# Reading the interface between a minibinder and a PqqA binding protein

The surface this binder covers is mostly helical, with adjoining loops and a bit of strand, and it sets hydrophobic side chains beside a run of acidic ones. It belongs to the PqqA binding protein of Klebsiella pneumoniae, and the design is a helical minibinder of 88 residues.

Target sequence: MQKTSIVAFRRGYRLQWEAAQESHVILYPEGMAKLNETAAAILELVDGRRDVAAIIAMLNERFPEAGGVDDDVIEFLQIACQQKWITCREPE

Starting binder sequence: SIEFLIFRLRKLVTALKLAIRILGDRPDVQRQIRKFLREAQEILEAVESGEMDEADLLRRMKRLKRRVRRFFRKNNIDDPEVYQNLIF

Structure prediction before any mutation:
């Protein structure tokens, strides 16, 4: 996972607010995964058009008191990719 | 704010507790995670007693998180729920 990678949800996976859980979830054909607030904040910015650098910049602006979120975001997106929630591609 | 950093430190404590719970019979890995957990709890106690300011808390927490992440990568701990609690 590089800062230039562009991330998108895998086909059949989507982010959704789930009132019964009082949280965002990732919905997929075989189930769902509950998300905490910061994981949801990252995944809300995944649109298949932004690269990881853009996602990091937006989150650093939103959470300046975090003191830089770069490693957090990269590592979480790598895990989400390993879990097949998202795909990544490199721009040409 | 120091309140936001305390919230983040409590999330780190949660991540470490979750990691211990999901690691079945890996006692040497669990032992190191318990050491990280004790360090996180000591930082929390120092902040709550007024012994640590916001800059020190951020520095200590980021350093501990970096060591935890390195350890998790080395030991193939990749559970998404654990990692959600390591993000800011």
């Amino acid at each position: 996972m590089q800062k230039t990678s562009i991330v998108a949800f895998r086909r059949g996976y989507r982010l959704q607010w789930e009132a019964a859980q009082e949280s965002h979830v990732i919905l997929y054909p075989e189930g769902m995964a509950k998300l905490n607030e910061t994981a949801a904040a990252i995944l809300e910015l995944v649109d298949g058009r932004r690269d990881v650098a853009a996602i990091i910049a937006m989150l650093n602006e939103r959470f300046p008191e975090a003191g830089g979120v770069d490693d957090d975001v990269i590592e979480f997106l790598q895990i989400a990719c390993q879990q097949k929630w998202i795909t990544c591609r490199e721009p040409e | 704010s120091i309140e936001f950093l305390i919230f983040r430190l409590r999330k780190l404590v949660t991540a470490l507790k979750l990691a211990i719970r999901i690691l079945g019979d890996r006692p040497d890995v669990q032992r190191q995670i318990r050491k990280f957990l004790r360090e996180a709890q000591e930082i929390l106690e120092a902040v709550e007693s007024g012994e640590m300011d916001e800059a020190d808390l951020l520095r200590r927490m980021k350093r501990l998180k970096r060591r935890v992440r390195r350890f998790f990568r080395k030991n193939n701990i990749d559970d998404p729920e654990v990692y959600q609690n390591l993000i800011f």

Every structure and binding outcome here is a computer prediction, not a measurement. Each trial makes one mutation in the template, the best design so far, and only an improvement is carried forward.

## 1. Can valine stand in for the terminal phenylalanine?

The mutation is p.Phe88Val. The binder's Phe88 nestles against target residues Thr38, Ile42, Leu59, Phe63 and Val69, while its backbone hydrogen-bonds to Asp72.

Result: The variant is a far poorer predicted binder. It has no reliable placement on the target, perhaps because valine is too short to fill this largely hydrophobic pocket.

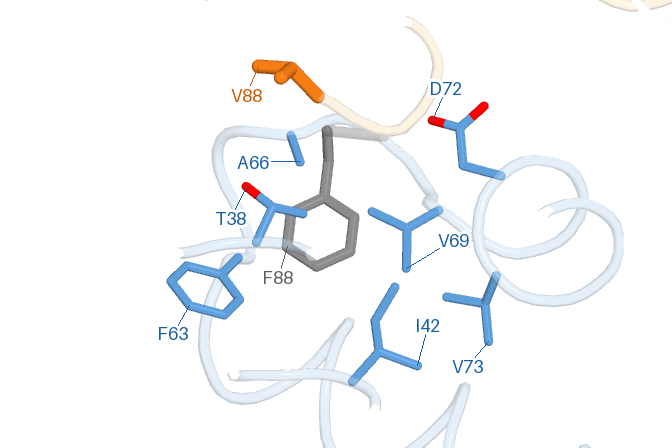
The p.Phe88Val site, with the old side chain gray, the new one orange and target residues, including Ile42, Phe63 and Val69, blue. In every panel, a dashed line is a polar contact in that particular model; a bond that most other predictions lack is treated as absent in the text.

## 2. What does an acidic first residue do?

In p.Ser1Asp, aspartate replaces a serine that only grazes the target's Glu65.

Result: Predicted binding is about the same. Aspartate stays equally peripheral, which may explain the indifference, although binder Leu58 and Arg69 pick up contacts with target Gly67 and Asp71, respectively.

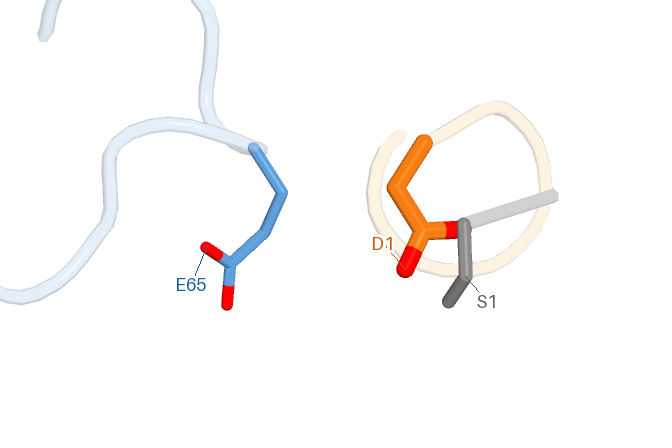
The p.Ser1Asp site with target Glu65.

## 3. Does arginine differ from lysine at position 11?

The mutation p.Lys11Arg changes a residue in the binder's first helix that hydrogen-bonds to target Thr38.

Result: The designs are roughly level in silico. Arginine preserves both the charge and the bond, so it probably does the same job.

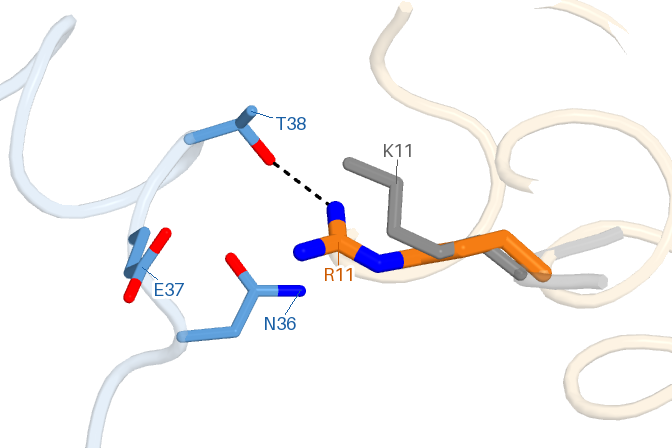
The p.Lys11Arg site with target Asn36, Glu37 and Thr38.

## 4. How does a positive side chain fare at position 88?

With p.Phe88Arg, arginine replaces the ring lying against the target's Ile42, Leu59, Phe63 and Val69.

Result: The mutation is predicted to diminish binding sharply. No dependable binding arrangement emerges. Burying a charge among nonpolar side chains is costly, and that is a likely problem here.

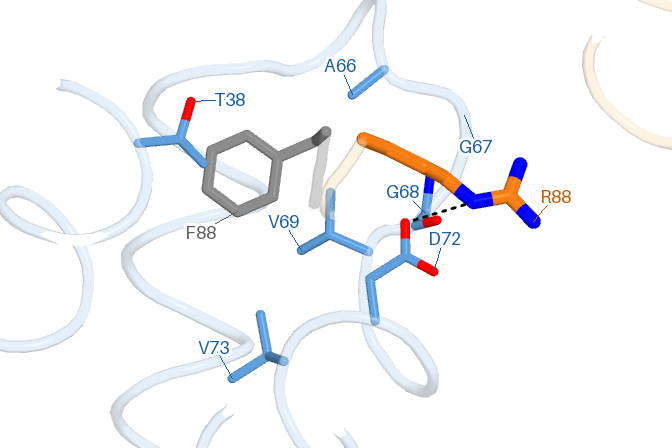
The p.Phe88Arg site with target residues including Thr38, Val69 and Asp72.

## 5. Does side-chain branching matter at position 87?

The mutation p.Ile87Leu swaps isomers in the binder's terminal loop, where isoleucine touches target Thr38, Ala39, Ile42, Asp72 and Phe76.

Result: Leucine outperforms isoleucine in silico and enters the template. It touches the same residues, while neighboring Phe88 gains a backbone hydrogen bond to target Thr38 and packing against Asp72. Binder Lys11 loses its bond to Thr38, and Arg8 its packing against target Ala66. Moving the branch away from the backbone may let the tail settle more comfortably.

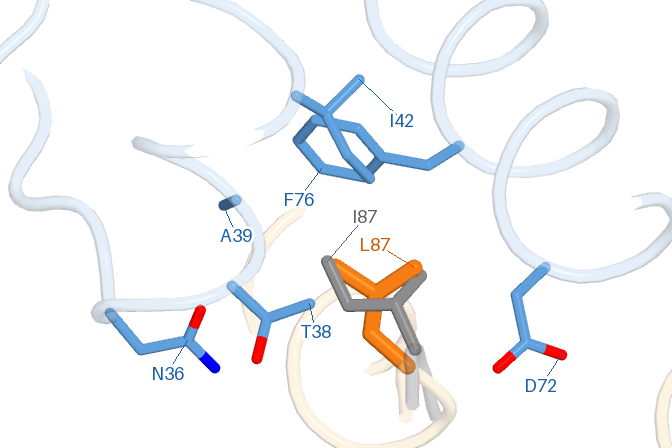
The p.Ile87Leu site with target residues including Ala39, Ile42 and Phe76.

## 6. What happens when a ring replaces salt bridges?

In the binder's third helix, p.Arg69Tyr removes an arginine that lies along target Asp71, Asp72 and Glu75 and pairs its charge with Asp72 and Glu75.

Result: The mutation is predicted to boost binding greatly, and the template now carries it alongside Leu87. Tyrosine rests against the same residues and hydrogen-bonds to Asp72, while binder Arg8 loses its bond to the target's Ala66 backbone. A rigid ring with a polar tip may cover this acidic surface better than a flexible arginine.

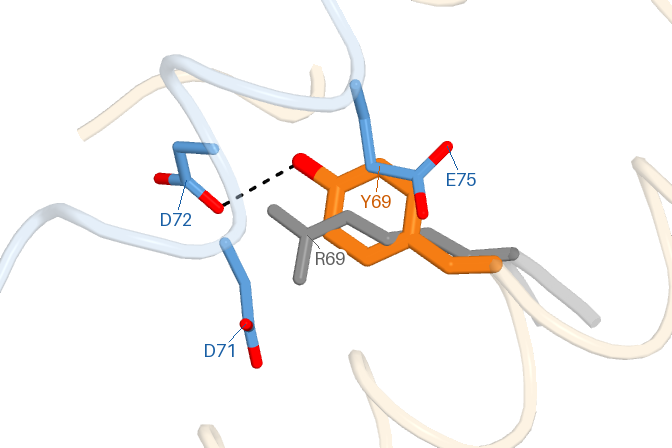
The p.Arg69Tyr site with target Asp71, Asp72 and Glu75.

## 7. Does a neutral amide suit position 88?

The mutation is p.Phe88Gln. Phenylalanine now contacts target Thr38, Ile42, Leu59, Phe63, Ala66, Val69 and Asp72, with its backbone bonded to Thr38 and Asp72.

Result: Glutamine is inferior by the score. It only brushes target Asn36 and Thr38, and the backbone bonds disappear. A polar amide probably has little to gain from this greasy pocket.

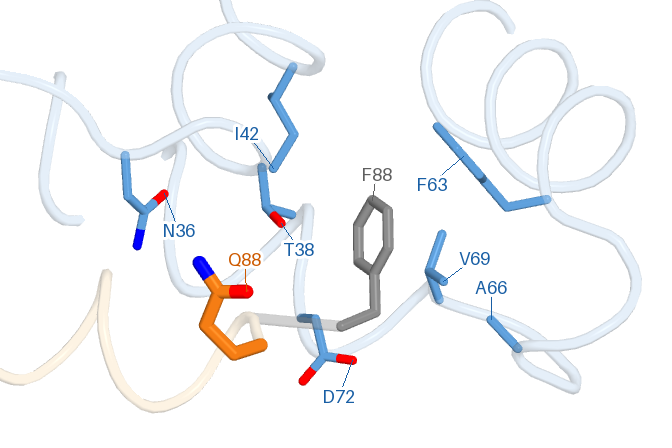
The p.Phe88Gln site with target residues including Asn36, Thr38 and Phe63.

## 8. Does charge matter at position 62?

The mutation p.Lys62Gln replaces a third-helix lysine that hydrogen-bonds to the target backbone at Gly67 and Gly68.

Result: Predicted binding hardly moves. Glutamine keeps the Gly67 bond, and binder Arg8 regains its bond to target Ala66. A neutral hydrogen-bond donor seems sufficient.

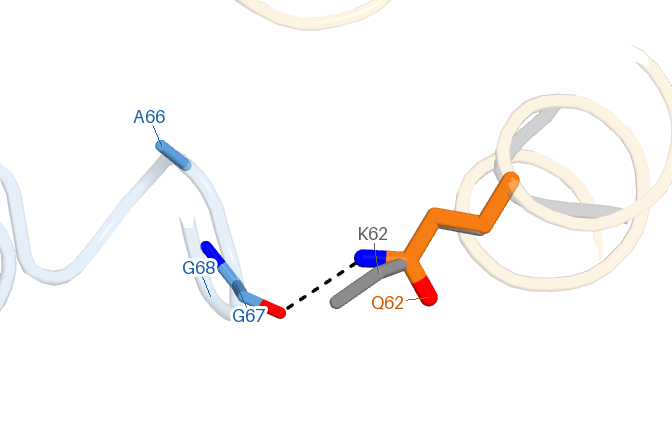
The p.Lys62Gln site with target Ala66, Gly67 and Gly68.

## 9. How does a flexible hydrophobe compare at position 88?

In p.Phe88Met, a slender nonpolar chain replaces the ring that reaches Ile42 and Leu59 in the target's pocket.

Result: The variant underperforms the template in silico. Methionine touches target Thr38, Phe63, Ala66 and Val69, but misses Ile42, Leu59 and Asp72 and lacks the backbone bonds. Together with valine, it suggests that the pocket needs phenylalanine's size and shape as well as its greasiness.

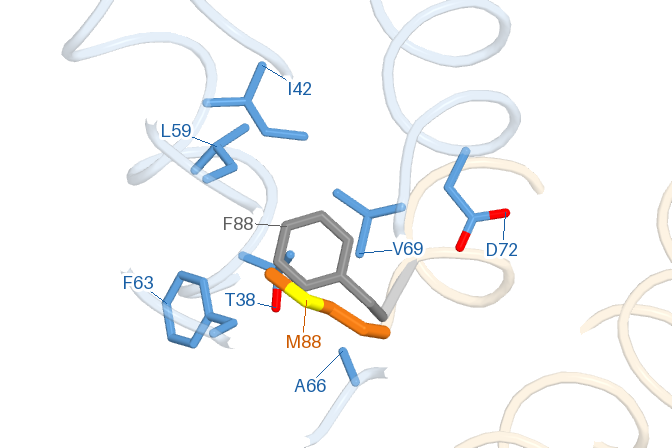
The p.Phe88Met site with target residues including Ile42, Leu59 and Phe63.

## 10. What does serine do at position 86?

The mutation p.Leu86Ser alters a leucine in the binder's fourth helix that has only glancing contact with target Asp72.

Result: This is a poorer predicted binder. Serine makes the same faint contact, so the interface does not explain the drop. Leucine may help maintain the helix leading into the tail.

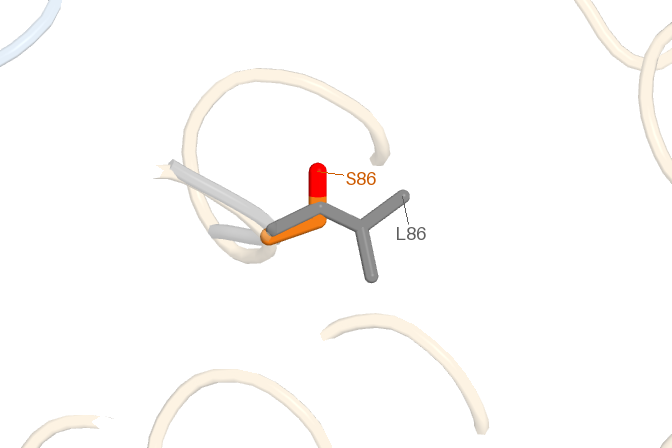
The p.Leu86Ser site, with no target residue near enough to draw.

## 11. How does tyrosine fare at position 87?

With p.Leu87Tyr, a hydroxyl-bearing ring replaces the leucine seated against target Thr38, Ala39, Ile42, Asp72 and Phe76.

Result: By the score, tyrosine is far inferior. The binder can no longer be placed with confidence, possibly because the ring is too bulky for the site.

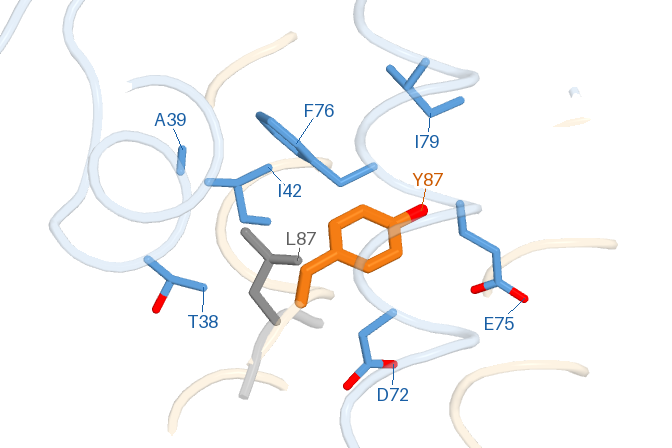
The p.Leu87Tyr site with target residues including Ala39, Ile42 and Phe76.

## 12. What about a small polar residue at position 87?

The mutation p.Leu87Ser trims away the branched group that meets the target's Ala39, Ile42 and Phe76.

Result: The variant roughly matches the template in silico. Serine merely skims target Thr38, Ile42 and Asp72, and binder Phe88 loses touch with Ala66. However, binder Arg8 gains bonds to target Ala66 and Asp72, and Lys11 to Thr38. These may compensate, and spare room seems easier to tolerate than extra bulk.

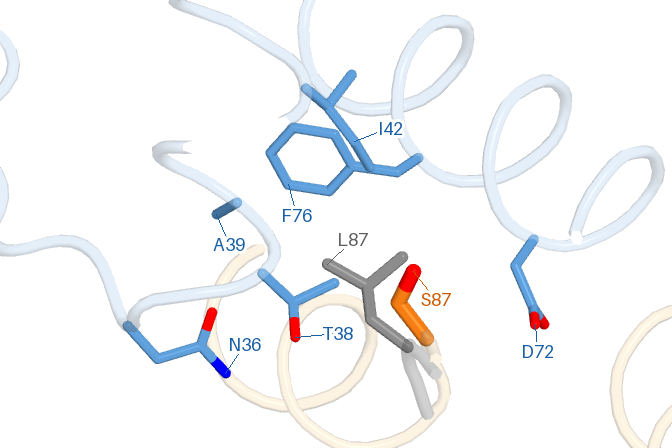
The p.Leu87Ser site with target residues including Thr38, Ile42 and Asp72.

## 13. Does a more polar ring suit position 4?

In the binder's first helix, p.Phe4His replaces a ring leaning on target Glu65 and Ala66.

Result: Predicted binding is essentially unchanged. Histidine keeps only the Glu65 contact, while binder Arg8 and Asp78 gain hydrogen bonds to target Ala66 and Gln83, respectively. The ring's contact with Ala66 appears dispensable.

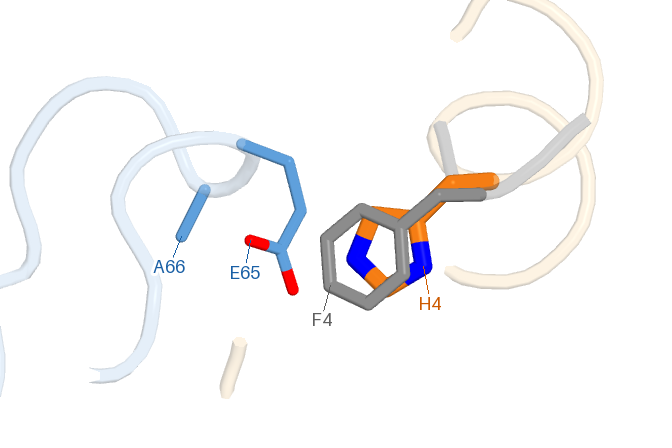
The p.Phe4His site with target Glu65 and Ala66.

## 14. What does proline do in the third helix?

The mutation p.Arg73Pro removes an arginine that forms a salt bridge with target Glu75.

Result: The designs are comparable by the score, even though proline often disrupts helices. It makes no lasting target contact, while binder Arg8 gains a salt bridge to target Asp72. The original bridge may matter little, or the new one may offset its loss.

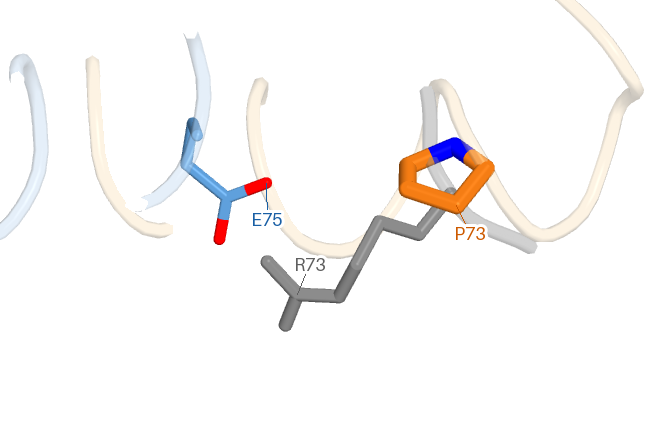
The p.Arg73Pro site with target Glu75.

## 15. Does position 4 need a ring?

With p.Phe4Ile, a branched aliphatic side chain replaces the phenylalanine against target Glu65 and Ala66.

Result: The variant is about as good a predicted binder as the template. Isoleucine touches only Glu65. Binder Tyr69 and Phe88 stop packing against target Asp72, while Arg8 bonds to Asp72 and Ala66. Aromatic character seems optional here.

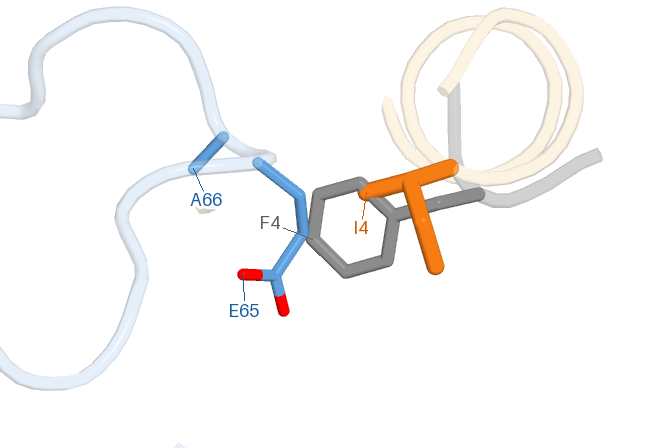
The p.Phe4Ile site with target Glu65 and Ala66.

## 16. How does a ring without a hydroxyl fare at position 87?

The mutation p.Leu87Phe again replaces the leucine touching target Thr38, Ala39, Ile42, Asp72 and Phe76.

Result: Phenylalanine underperforms by a wide margin in silico. It contacts the same residues, but binder Gln84 loses its bond to the target's Lys34 backbone, and Phe88 its contact with Ala66. New bonds from binder Arg8 do not rescue the design. As with tyrosine, a large ring may crowd the tail.

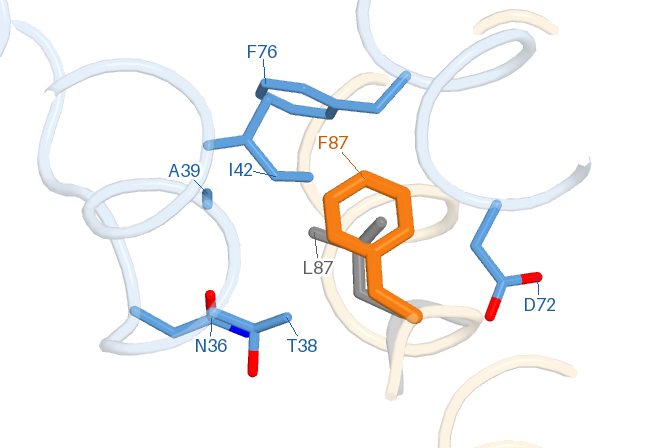
The p.Leu87Phe site with target residues including Ala39, Ile42 and Phe76.

## 17. What does a larger ring do at position 4?

In p.Phe4Trp, tryptophan replaces the phenylalanine resting on target Glu65 and Ala66.

Result: Predicted binding holds about steady. Tryptophan touches the same residues, suggesting an open site where added bulk neither clashes nor helps.

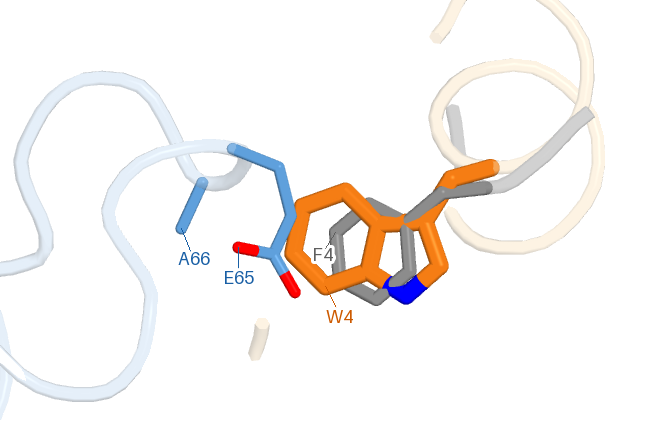
The p.Phe4Trp site with target Glu65 and Ala66.

## What this target wants from a binder

The best design combines p.Ile87Leu and p.Arg69Tyr. It is a far better predicted binder than the start, and its interface is modelled with confidence.

Final binder sequence: SIEFLIFRLRKLVTALKLAIRILGDRPDVQRQIRKFLREAQEILEAVESGEMDEADLLRRMKRLKRRVYRFFRKNNIDDPEVYQNLLF

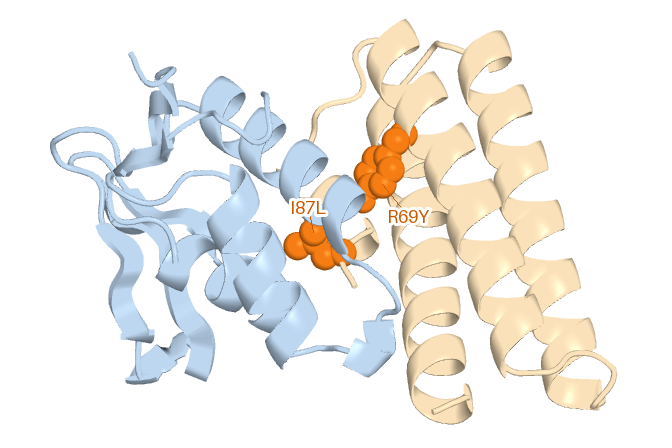
The final complex, with the target pale blue, the binder pale orange and the changed side chains, Tyr69 and Leu87, as orange spheres.

The predictions favor phenylalanine at binder position 88, filling the target pocket lined by Ile42, Leu59, Phe63 and Val69. At position 69 they strongly prefer tyrosine to arginine against the target's Asp71, Asp72 and Glu75, so an acidic patch need not be met with positive charge. At 87 they prefer leucine to isoleucine, with serine about level with leucine.

Binder Pro80, Tyr83 and Gln84 extend the modelled interface, and Lys65 pairs with target Asp72, but these positions are untested. Positions 1, 4, 11, 62 and 73 tolerate the substitutions tried.

For predicted binding, the changes to avoid are giving up the ring at 88 for a small, flexible, polar or charged side chain, putting an aromatic ring at 87, and replacing Leu86 with serine, even though that leucine hardly meets the target.